The target was a TfoX/Sxy family protein from Demequina: MSTSPETIAYLLEQLEPLEASAKPMFGEYCLYFDDKVVGFVCDDTMLFSPTTASDGLPEAEAYPGSKMYRVVDADLLEDSQRLRDLVTATAALRPARKPRAKRPAKS

The starting antibody Fv, numbered sequentially along each chain: VH: QVQLVQSGAEVKKPGASVKVSCKASGYTFTFNYMHWVRQAPGQGLEWMGRIIENLGRTKYAPRLQDRVTMTRDTSTSTVYMELSSLRSEDTAVYYCARWDRWGGRPTDYWGQGTTVTVSS VL: DVVMTQSPLSLPVTLGQPASISCKSSQSLVNSVGFNYLNWFQQRPGQSPRRLIYEASKRFSGVPDRFSGSGSGTDFTLKISRVEAEDVGVYYCMQNYTWPLTFGQGTRLEIK

Backbone model:
């Protein structure tokens, strides 16, 4: 499966007015803030790149054999304030715009 | 390179509507925002709203939401701002702007501005 | 709406001297992890605005290092270490913490 445009629109609106953006990558999306990769959206599920900012969130592989990513569940997705705080905190802890995080793949 | 080119100056009477265009070139519409900002003569900047480029979803300043409509045409890479029920205080320069943090360093692009004059 | 209040509104400066512009917000613009949602724009005579500073203190690409931003929460400052002739224009702070986006009323910088 892939990520629908409606899912991306909803995520961006939940992050407003943060100037976050999304870039398509093979049917999925990479999420950016402040010139940093902050995560991915795979199979309609937002995943934060792992940092201490998202400690305590559920974890999942993005694809078989990938590192663990931090999963945004339905309750977190609806909590705009907390979601924005996680995005800004993740960006602060991520390296500058040459991300080494693997783009999630579909099966 | 990215350019935003706006339509030409307009003179309108109170009660009319104006539709300003902003044609983008040098990139493909994405999930980023196109903003509209206006500036009355001798005054400061006022944010009017934004539209998500590729989806057309909008958010407007509450003060203007009853009178402003933003649309886009992906086939021509053009965004439109329409303001209805014009008043003399709507006389301003209207700017489109793409405030982008995509692709390395943050970059902003602004249209050249469109002067709208509302006079009786 | 978040009200952004700038001072001074008119700032005559001698060429080569420093300039300082204050911006105060009606509510805090800092989040729980220390990000400040505050931007500074410059508008030269007859031109579209351009962003100088984002996140309170980060310079936009192509902005000379004589421009610096500081502050947190509700109080922010833009400084120009040595004013040059090309710095003439109007300066605006803008918050992007919450909708609607709001600007300060502007500070007009002139060479005296």
């Amino acid at each position: 499966m892939s990520t629908s445009p409606e899912t991306i629109a909803y995520l961006l609106e939940q992050l407003e007015p943060l100037e976050a953006s999304a870039k398509p990558m093979f049917g999925e999306y990479c999420l950016y803030f402040d010139d940093k990769v902050v995560g991915f959206v795979c199979d309609d599920t937002m995943l934060f790149s792992p940092t201490t900012a998202s400690d305590g969130l559920p974890e999942a592989e993005a694809y078989p054999g990938s590192k663990m990513y931090r999963v945004v569940d339905a309750d977190l997705l609806e909590d705009s304030q907390r979601l924005r705080d996680l995005v800004t905190a993740t960006a602060a802890l991520r390296p500058a715009r040459k991300p080494r995080a693997k783009r999630p793949a579909k099966s | 390179q990215v350019q935003l080119v706006q339509s030409g100056a307009e003179v309108k009477k109170p009660g009319a509507s104006v539709k300003v265009s902003c044609k983008a070139s040098g990139y493909t519409f994405t999930f980023n925002y196109m903003h509209w900002v206006r500036q009355a003569p001798g005054q400061g900047l006022e944010w009017m709203g934004r539209i998500i480029e590729n989806l057309g979803r909008t958010k407007y300043a509450p003060r203007l939401q009853d009178r402003v409509t933003m649309t886009r045409d992906t086939s021509t890479s053009t965004v439109y701002m329409e303001l209805s029920s014009l008043r003399s205080e709507d006389t301003a320069v209207y700017y489109c702007a793409r405030w982008d943090r995509w692709g390395g360093r943050p970059t902003d692009y602004w249209g050249q501005g469109t002067t709208v004059t509302v006079s009786s | 709406d978040v009200v952004m209040t700038q001072s001074p509104l008119s700032l005559p400066v001698t060429l080569g001297q420093p300039a300082s512009i204050s911006c105060k917000s009606s509510q805090s613009l800092v989040n729980s992890v220390g990000f400040n949602y505050l931007n500074w724009f410059q508008q030269r005579p007859g031109q579209s605005p351009r962003r100088l500073i984002y996140e309170a203190s980060k310079r936009f690409s192509g902005v000379p290092d004589r421009f610096s931003g500081s502050g947190s929460g509700t109080d922010f400052t833009l400084k120009i270490s040595r004013v040059e002739a090309e710095d003439v224009g109007v300066y605006y702070c803008m918050q992007n913490y919450t909708w609607p986006l709001t600007f300060g009323q502007g500070t007009r910088l002139e060479i005296k």

None of these antibodies was made or assayed; all structures and binding effects are predictions.

## Mutant 1

The starting design, the first template, received two heavy-chain substitutions: G to Y at position 103 and G to Q at position 104. G103 had grazed target D35 and R97, while the G104 backbone hydrogen-bonded to D35. The mutant underperformed in silico. Y103 met target K23, but the D35 bond disappeared, perhaps because added bulk disturbed the loop.

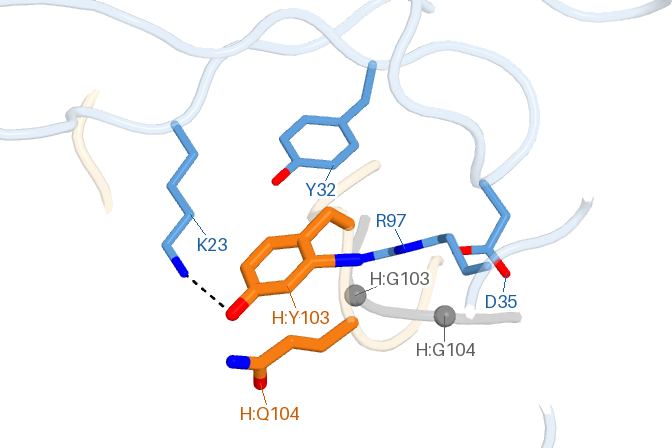
Heavy-chain G to Y at position 103 and G to Q at position 104 (old gray, new orange), with target K23, D35 and R97 (blue). These views use one predicted model apiece and draw its polar contacts as dashes; the text follows the consensus of the predictions, so the two can differ.

## Mutant 2

Heavy-chain W102, which lay against target S21, A22, K23 and Y32, became Y. This was predicted to be strongly deleterious. No reliable pose emerged, so contacts could not explain the loss.

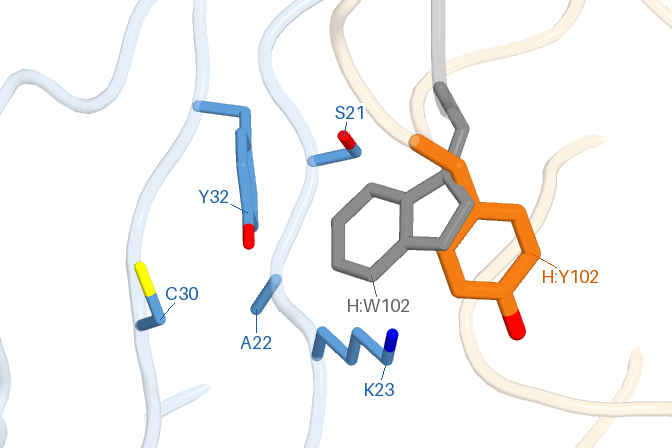
Heavy-chain W to Y at position 102, overlaid on the template's pose, with target S21, A22, K23 and Y32.

## Mutant 3

Y to F at heavy-chain position 33 accompanied F to Y at light-chain position 35. The old tyrosine had hydrogen-bonded to target E16; the old phenylalanine touched target F33 and T88. The pair outperformed the template in silico and replaced it. Heavy-chain F33 contacted target L12 and E16, suggesting better nonpolar packing, while light-chain Y35 kept the same partners.

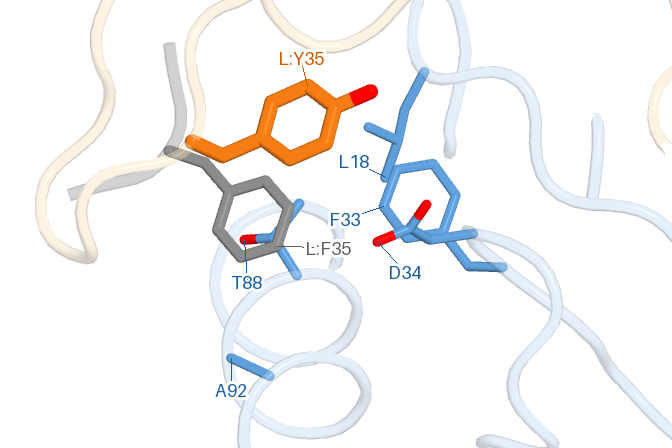
Light-chain F to Y at position 35, with target F33, D34 and T88.

## Mutant 4

Next came G to I at heavy-chain position 104, where glycine now only brushed target D35 and R97. Predicted to be beneficial, it was carried forward. I104 reached target K23, Y32 and R97, and its backbone hydrogen-bonded to S21. The branched side chain probably filled space that glycine left empty.

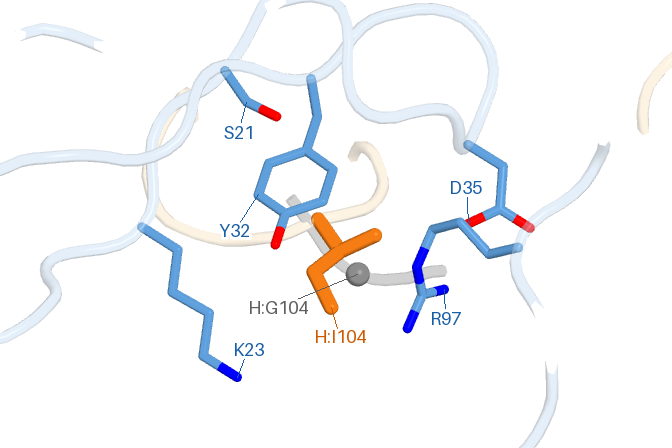
Heavy-chain G to I at position 104, with target S21, K23, Y32 and R97.

## Mutant 5

The heavy chain received F to N at position 33 and R to I at position 101. F33 had touched target L12, E13 and E16; R101 hydrogen-bonded to the target backbone at L12, L18, A20 and A22. In silico, the mutant underperformed severely. N33 bonded to target E16, but I101 merely grazed S21 and the pose shifted. Losing the ring, the arginine's bonds or both likely unseated the antibody.

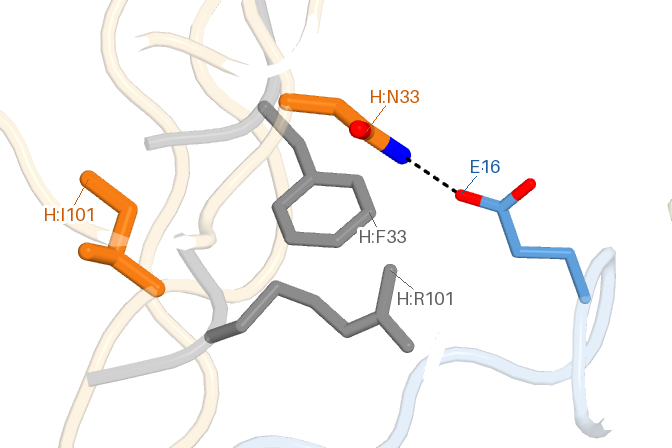
Heavy-chain F to N at position 33 and R to I at position 101, with target E16 and the template overlaid on the new pose.

## Mutant 6

Heavy-chain R105, salt-bridged to target D35 but near the like-charged R97, became N. The prediction was deleterious. N105 held no lasting contact, and the antibody shifted, losing packing at target A9 and E13. The bridge may have steadied this version of the loop.

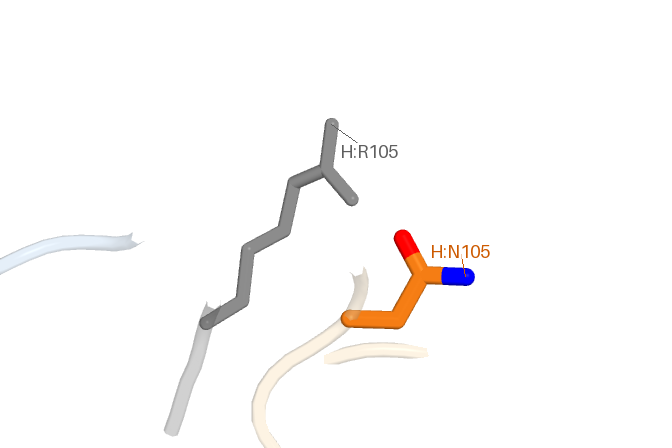
Heavy-chain R to N at position 105, with the template overlaid on the new pose.

## Mutant 7

E to Y at light-chain position 55 replaced an acid lying against target F33 and near D34. It was predicted to be neutral and was not kept. Y55 retained the packing and hydrogen-bonded to the target E19 backbone, but light-chain N96 lost its bond to target P17, possibly offsetting any gain.

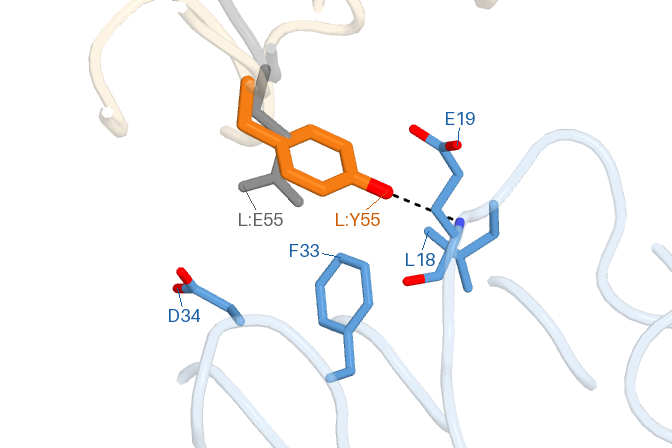
Light-chain E to Y at position 55, with target E19, F33 and D34.

## Mutant 8

The light chain received Y to F at position 35 and K to S at position 58. Y35 had hydrogen-bonded to target D34, and K58 salt-bridged it. The mutant roughly matched the template in silico, and the template stayed. The new ring still lay against target F33, D34 and T88, so both polar links appeared dispensable.

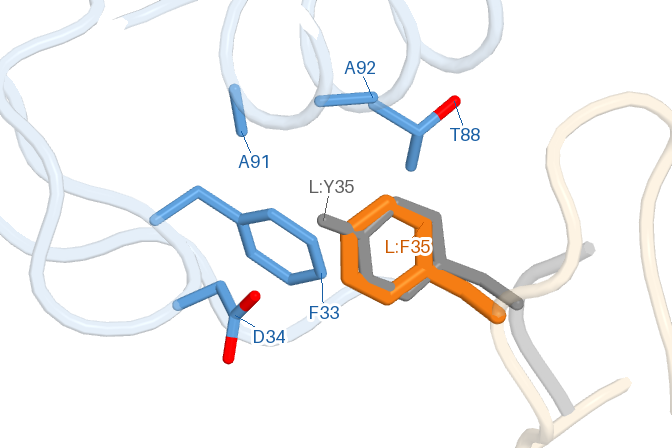
Light-chain Y to F at position 35, with target F33, D34 and T88.

## Mutant 9

N to L at heavy-chain position 54 came with Y to F at light-chain position 37. The old residues had touched target A9 and L18, respectively. The combination was predicted to be beneficial and became the template. L54 reached target P5 as well as A9, while F37 stayed on L18. Leucine plausibly suited that nonpolar helix surface, although neither substitution was tried alone.

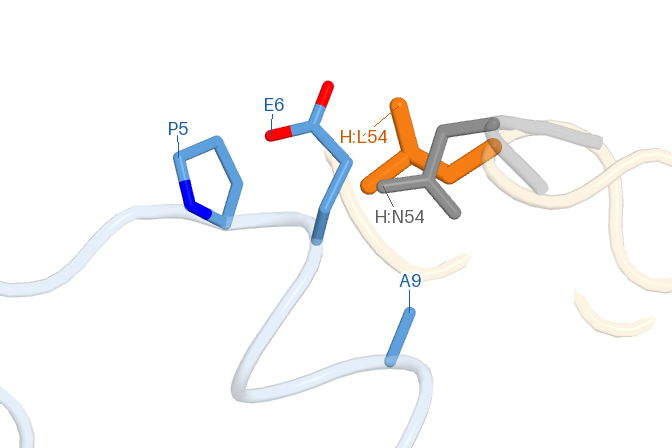
Heavy-chain N to L at position 54, with target P5, E6 and A9.

## Mutant 10

L to N at heavy-chain position 55 was paired with Y to L at light-chain position 35. L55 had covered target E6, A9 and Y10, and Y35 target F33, D34 and T88. This mutant underperformed in silico. N55 scarcely reached the helix and L35 lost target D34, so reduced packing at either site could have been responsible.

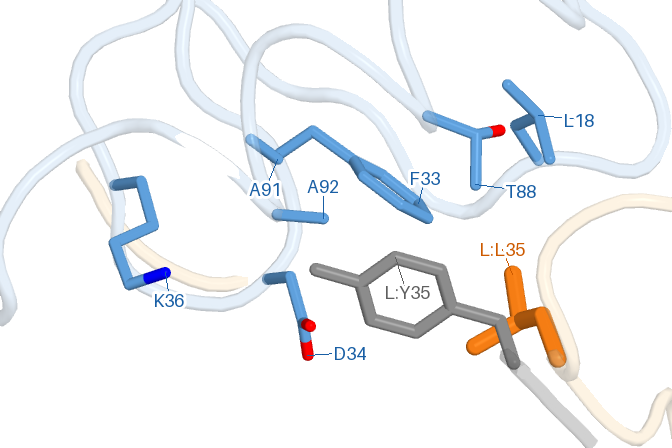
Light-chain Y to L at position 35, with target F33, D34 and T88.

## Mutant 11

F to T at heavy-chain position 33 joined Y to K at light-chain position 35. The first ring had contacted target L12, E13 and E16, the second target F33, D34 and T88. Together they were predicted to be deleterious substitutions. T33 only skimmed target E16, and a salt bridge from K35 to target D34 apparently could not repay the lost aromatic packing.

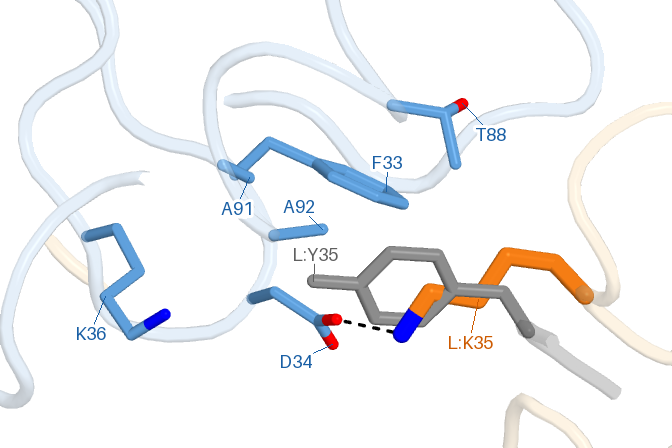
Light-chain Y to K at position 35, with target F33, D34 and T88.

## Mutant 12

This mutant combined R to K at heavy-chain position 105 with N to S at light-chain position 31. R105 had salt-bridged target D35, and N31 hydrogen-bonded to target T88. It underperformed the template in silico. K105 touched D35 without bridging, and S31 made no stable contact. These conservative replacements probably lacked the necessary geometry or reach.

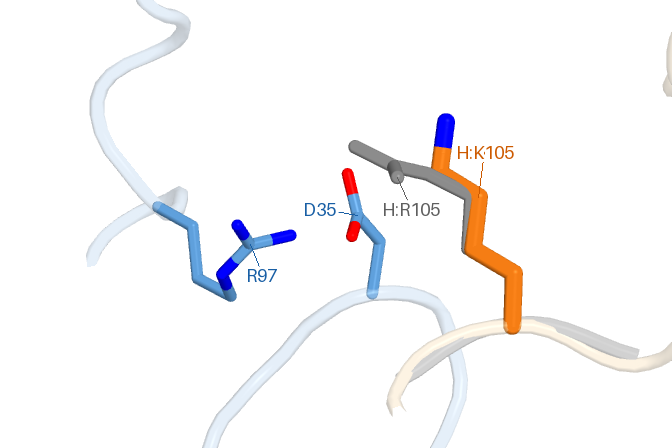
Heavy-chain R to K at position 105, with target D35 and R97.

## Mutant 13

Heavy-chain W102, by now resting only on target P24, became D. The predicted effect was neutral, leaving the template unchanged. D102 just brushed target A22 and K23. Tryptophan had lost its original partners since mutant 2, which may explain why it was now replaceable.

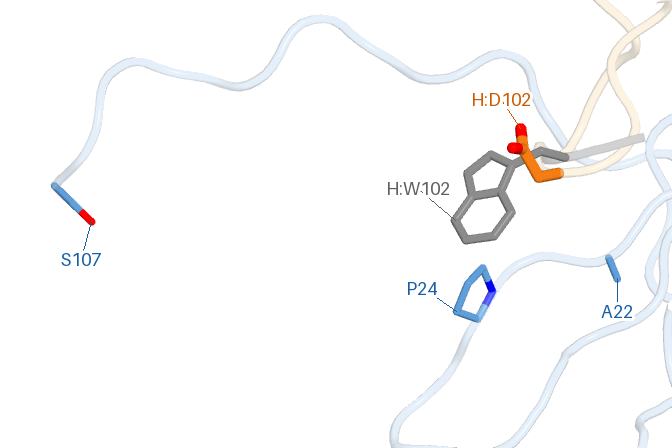
Heavy-chain W to D at position 102, with target A22 and P24.

## Mutant 14

The heavy chain received I to G at position 104 and R to N at position 105. I104 had touched target Y32, D35 and R97, while R105 bridged to D35. The mutant performed about like the template in silico and was not adopted. The G104 backbone hydrogen-bonded to target S21, and N105 to target R100. Glycine's flexibility perhaps allowed an arrangement unavailable in mutant 6.

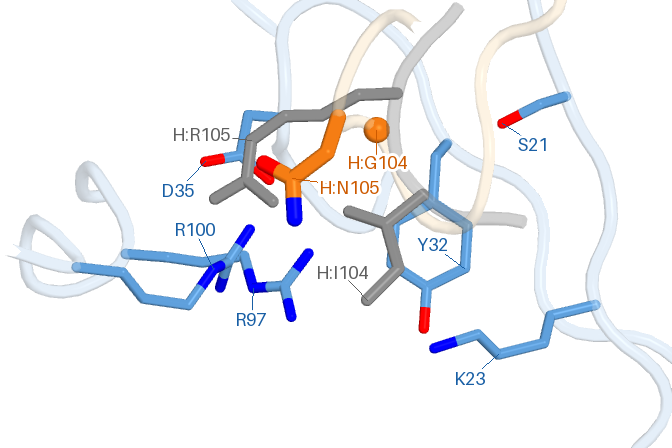
Heavy-chain I to G at position 104 and R to N at position 105, with target S21, D35, R97 and R100.

## Mutant 15

The heavy-chain substitutions here were L to E at position 55 and R to G at position 57. L55 had lain on target E6, A9 and Y10, and R57 salt-bridged target E13. A strongly deleterious effect was predicted. G57 offered no lasting contact, and E55 sat near E13, probably turning attraction into repulsion. Neighboring heavy-chain L54 also lost its packing.

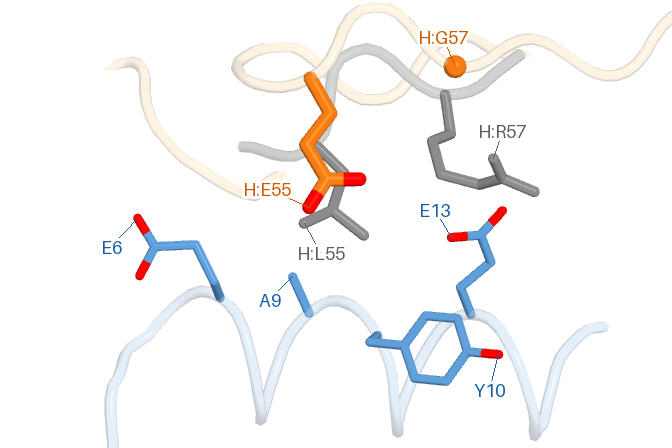
Heavy-chain L to E at position 55 and R to G at position 57, with target E6, A9, Y10 and E13.

## Mutant 16

F to Y at heavy-chain position 33 restored the starting residue where phenylalanine touched target L12, E13 and E16. The reversion underperformed in silico. Y33 hydrogen-bonded to all three but no longer packed against E13. Burying its hydroxyl may have cost more than those bonds returned.

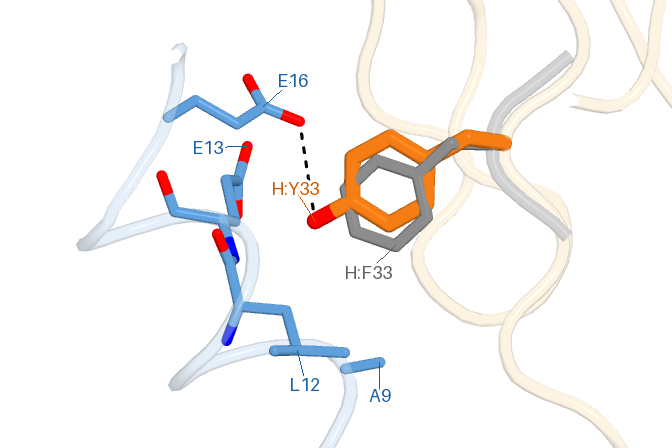
Heavy-chain F to Y at position 33, with target L12, E13 and E16.

## Mutant 17

The heavy chain received L to A at position 55 and G to F at position 103. L55 had contacted target E6, A9 and Y10; the G103 backbone bonded to target S21 and A22. The pair was predicted to be deleterious. A55 lost steady contact and F103 kept only the S21 bond, so either lost packing or a stiffer loop could have contributed.

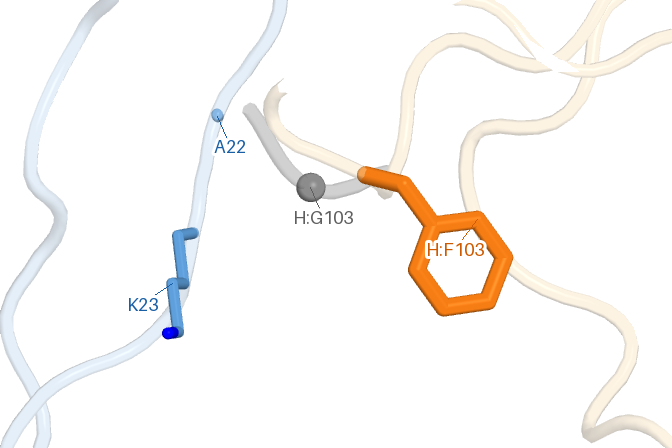
Heavy-chain G to F at position 103, with target A22 and K23.

## Mutant 18

F to W at heavy-chain position 33 enlarged the ring lying on target L12, E13 and E16. Predicted to be neutral, it was not retained. W33 added packing on target A9 and a hydrogen bond to E16, but heavy-chain L54 and L55 lost target A9 and Y10, respectively, suggesting an even trade.

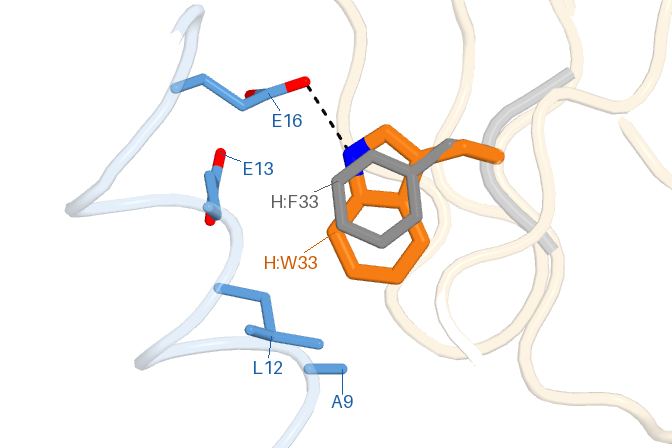
Heavy-chain F to W at position 33, with target A9, L12, E13 and E16.

## What the predictions favored

The best design was mutant 9: VH: QVQLVQSGAEVKKPGASVKVSCKASGYTFTFNFMHWVRQAPGQGLEWMGRIIELLGRTKYAPRLQDRVTMTRDTSTSTVYMELSSLRSEDTAVYYCARWDRWGIRPTDYWGQGTTVTVSS VL: DVVMTQSPLSLPVTLGQPASISCKSSQSLVNSVGYNFLNWFQQRPGQSPRRLIYEASKRFSGVPDRFSGSGSGTDFTLKISRVEAEDVGVYYCMQNYTWPLTFGQGTRLEIK

It carried heavy-chain F33, L54 and I104 with light-chain Y35 and F37, and far outperformed the start in silico, with a confidently modelled interface.

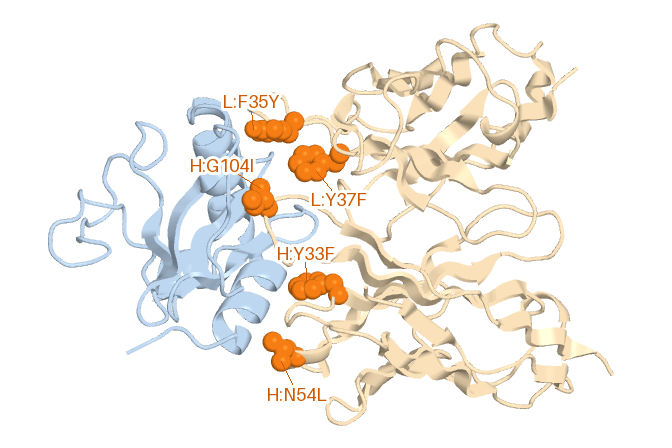
The final complex, with the target pale blue, the antibody pale orange and substituted side chains as orange spheres.

Along the target surface from P5 to E16, the predictions favored a hydroxyl-free aromatic at heavy-chain position 33, leucines at 54 and 55, and arginines at 50 and 57 facing the acidic E13 and E16 patch. Around target S21, A22 and D35, they favored heavy-chain R101 and G103 for backbone hydrogen bonds, and I104 with R105 for packing and charge pairing, although glycine with asparagine did about as well. In the light chain, they favored an aromatic at position 35 against target F33 and T88, with N31 bonding to T88. Several of these preferences rested on paired substitutions or on contacts alone.

The predictions argued against placing an acid near target E13, adding bulk at heavy-chain position 103, shrinking heavy-chain L55, or trading aromatic packing for an extra polar bond.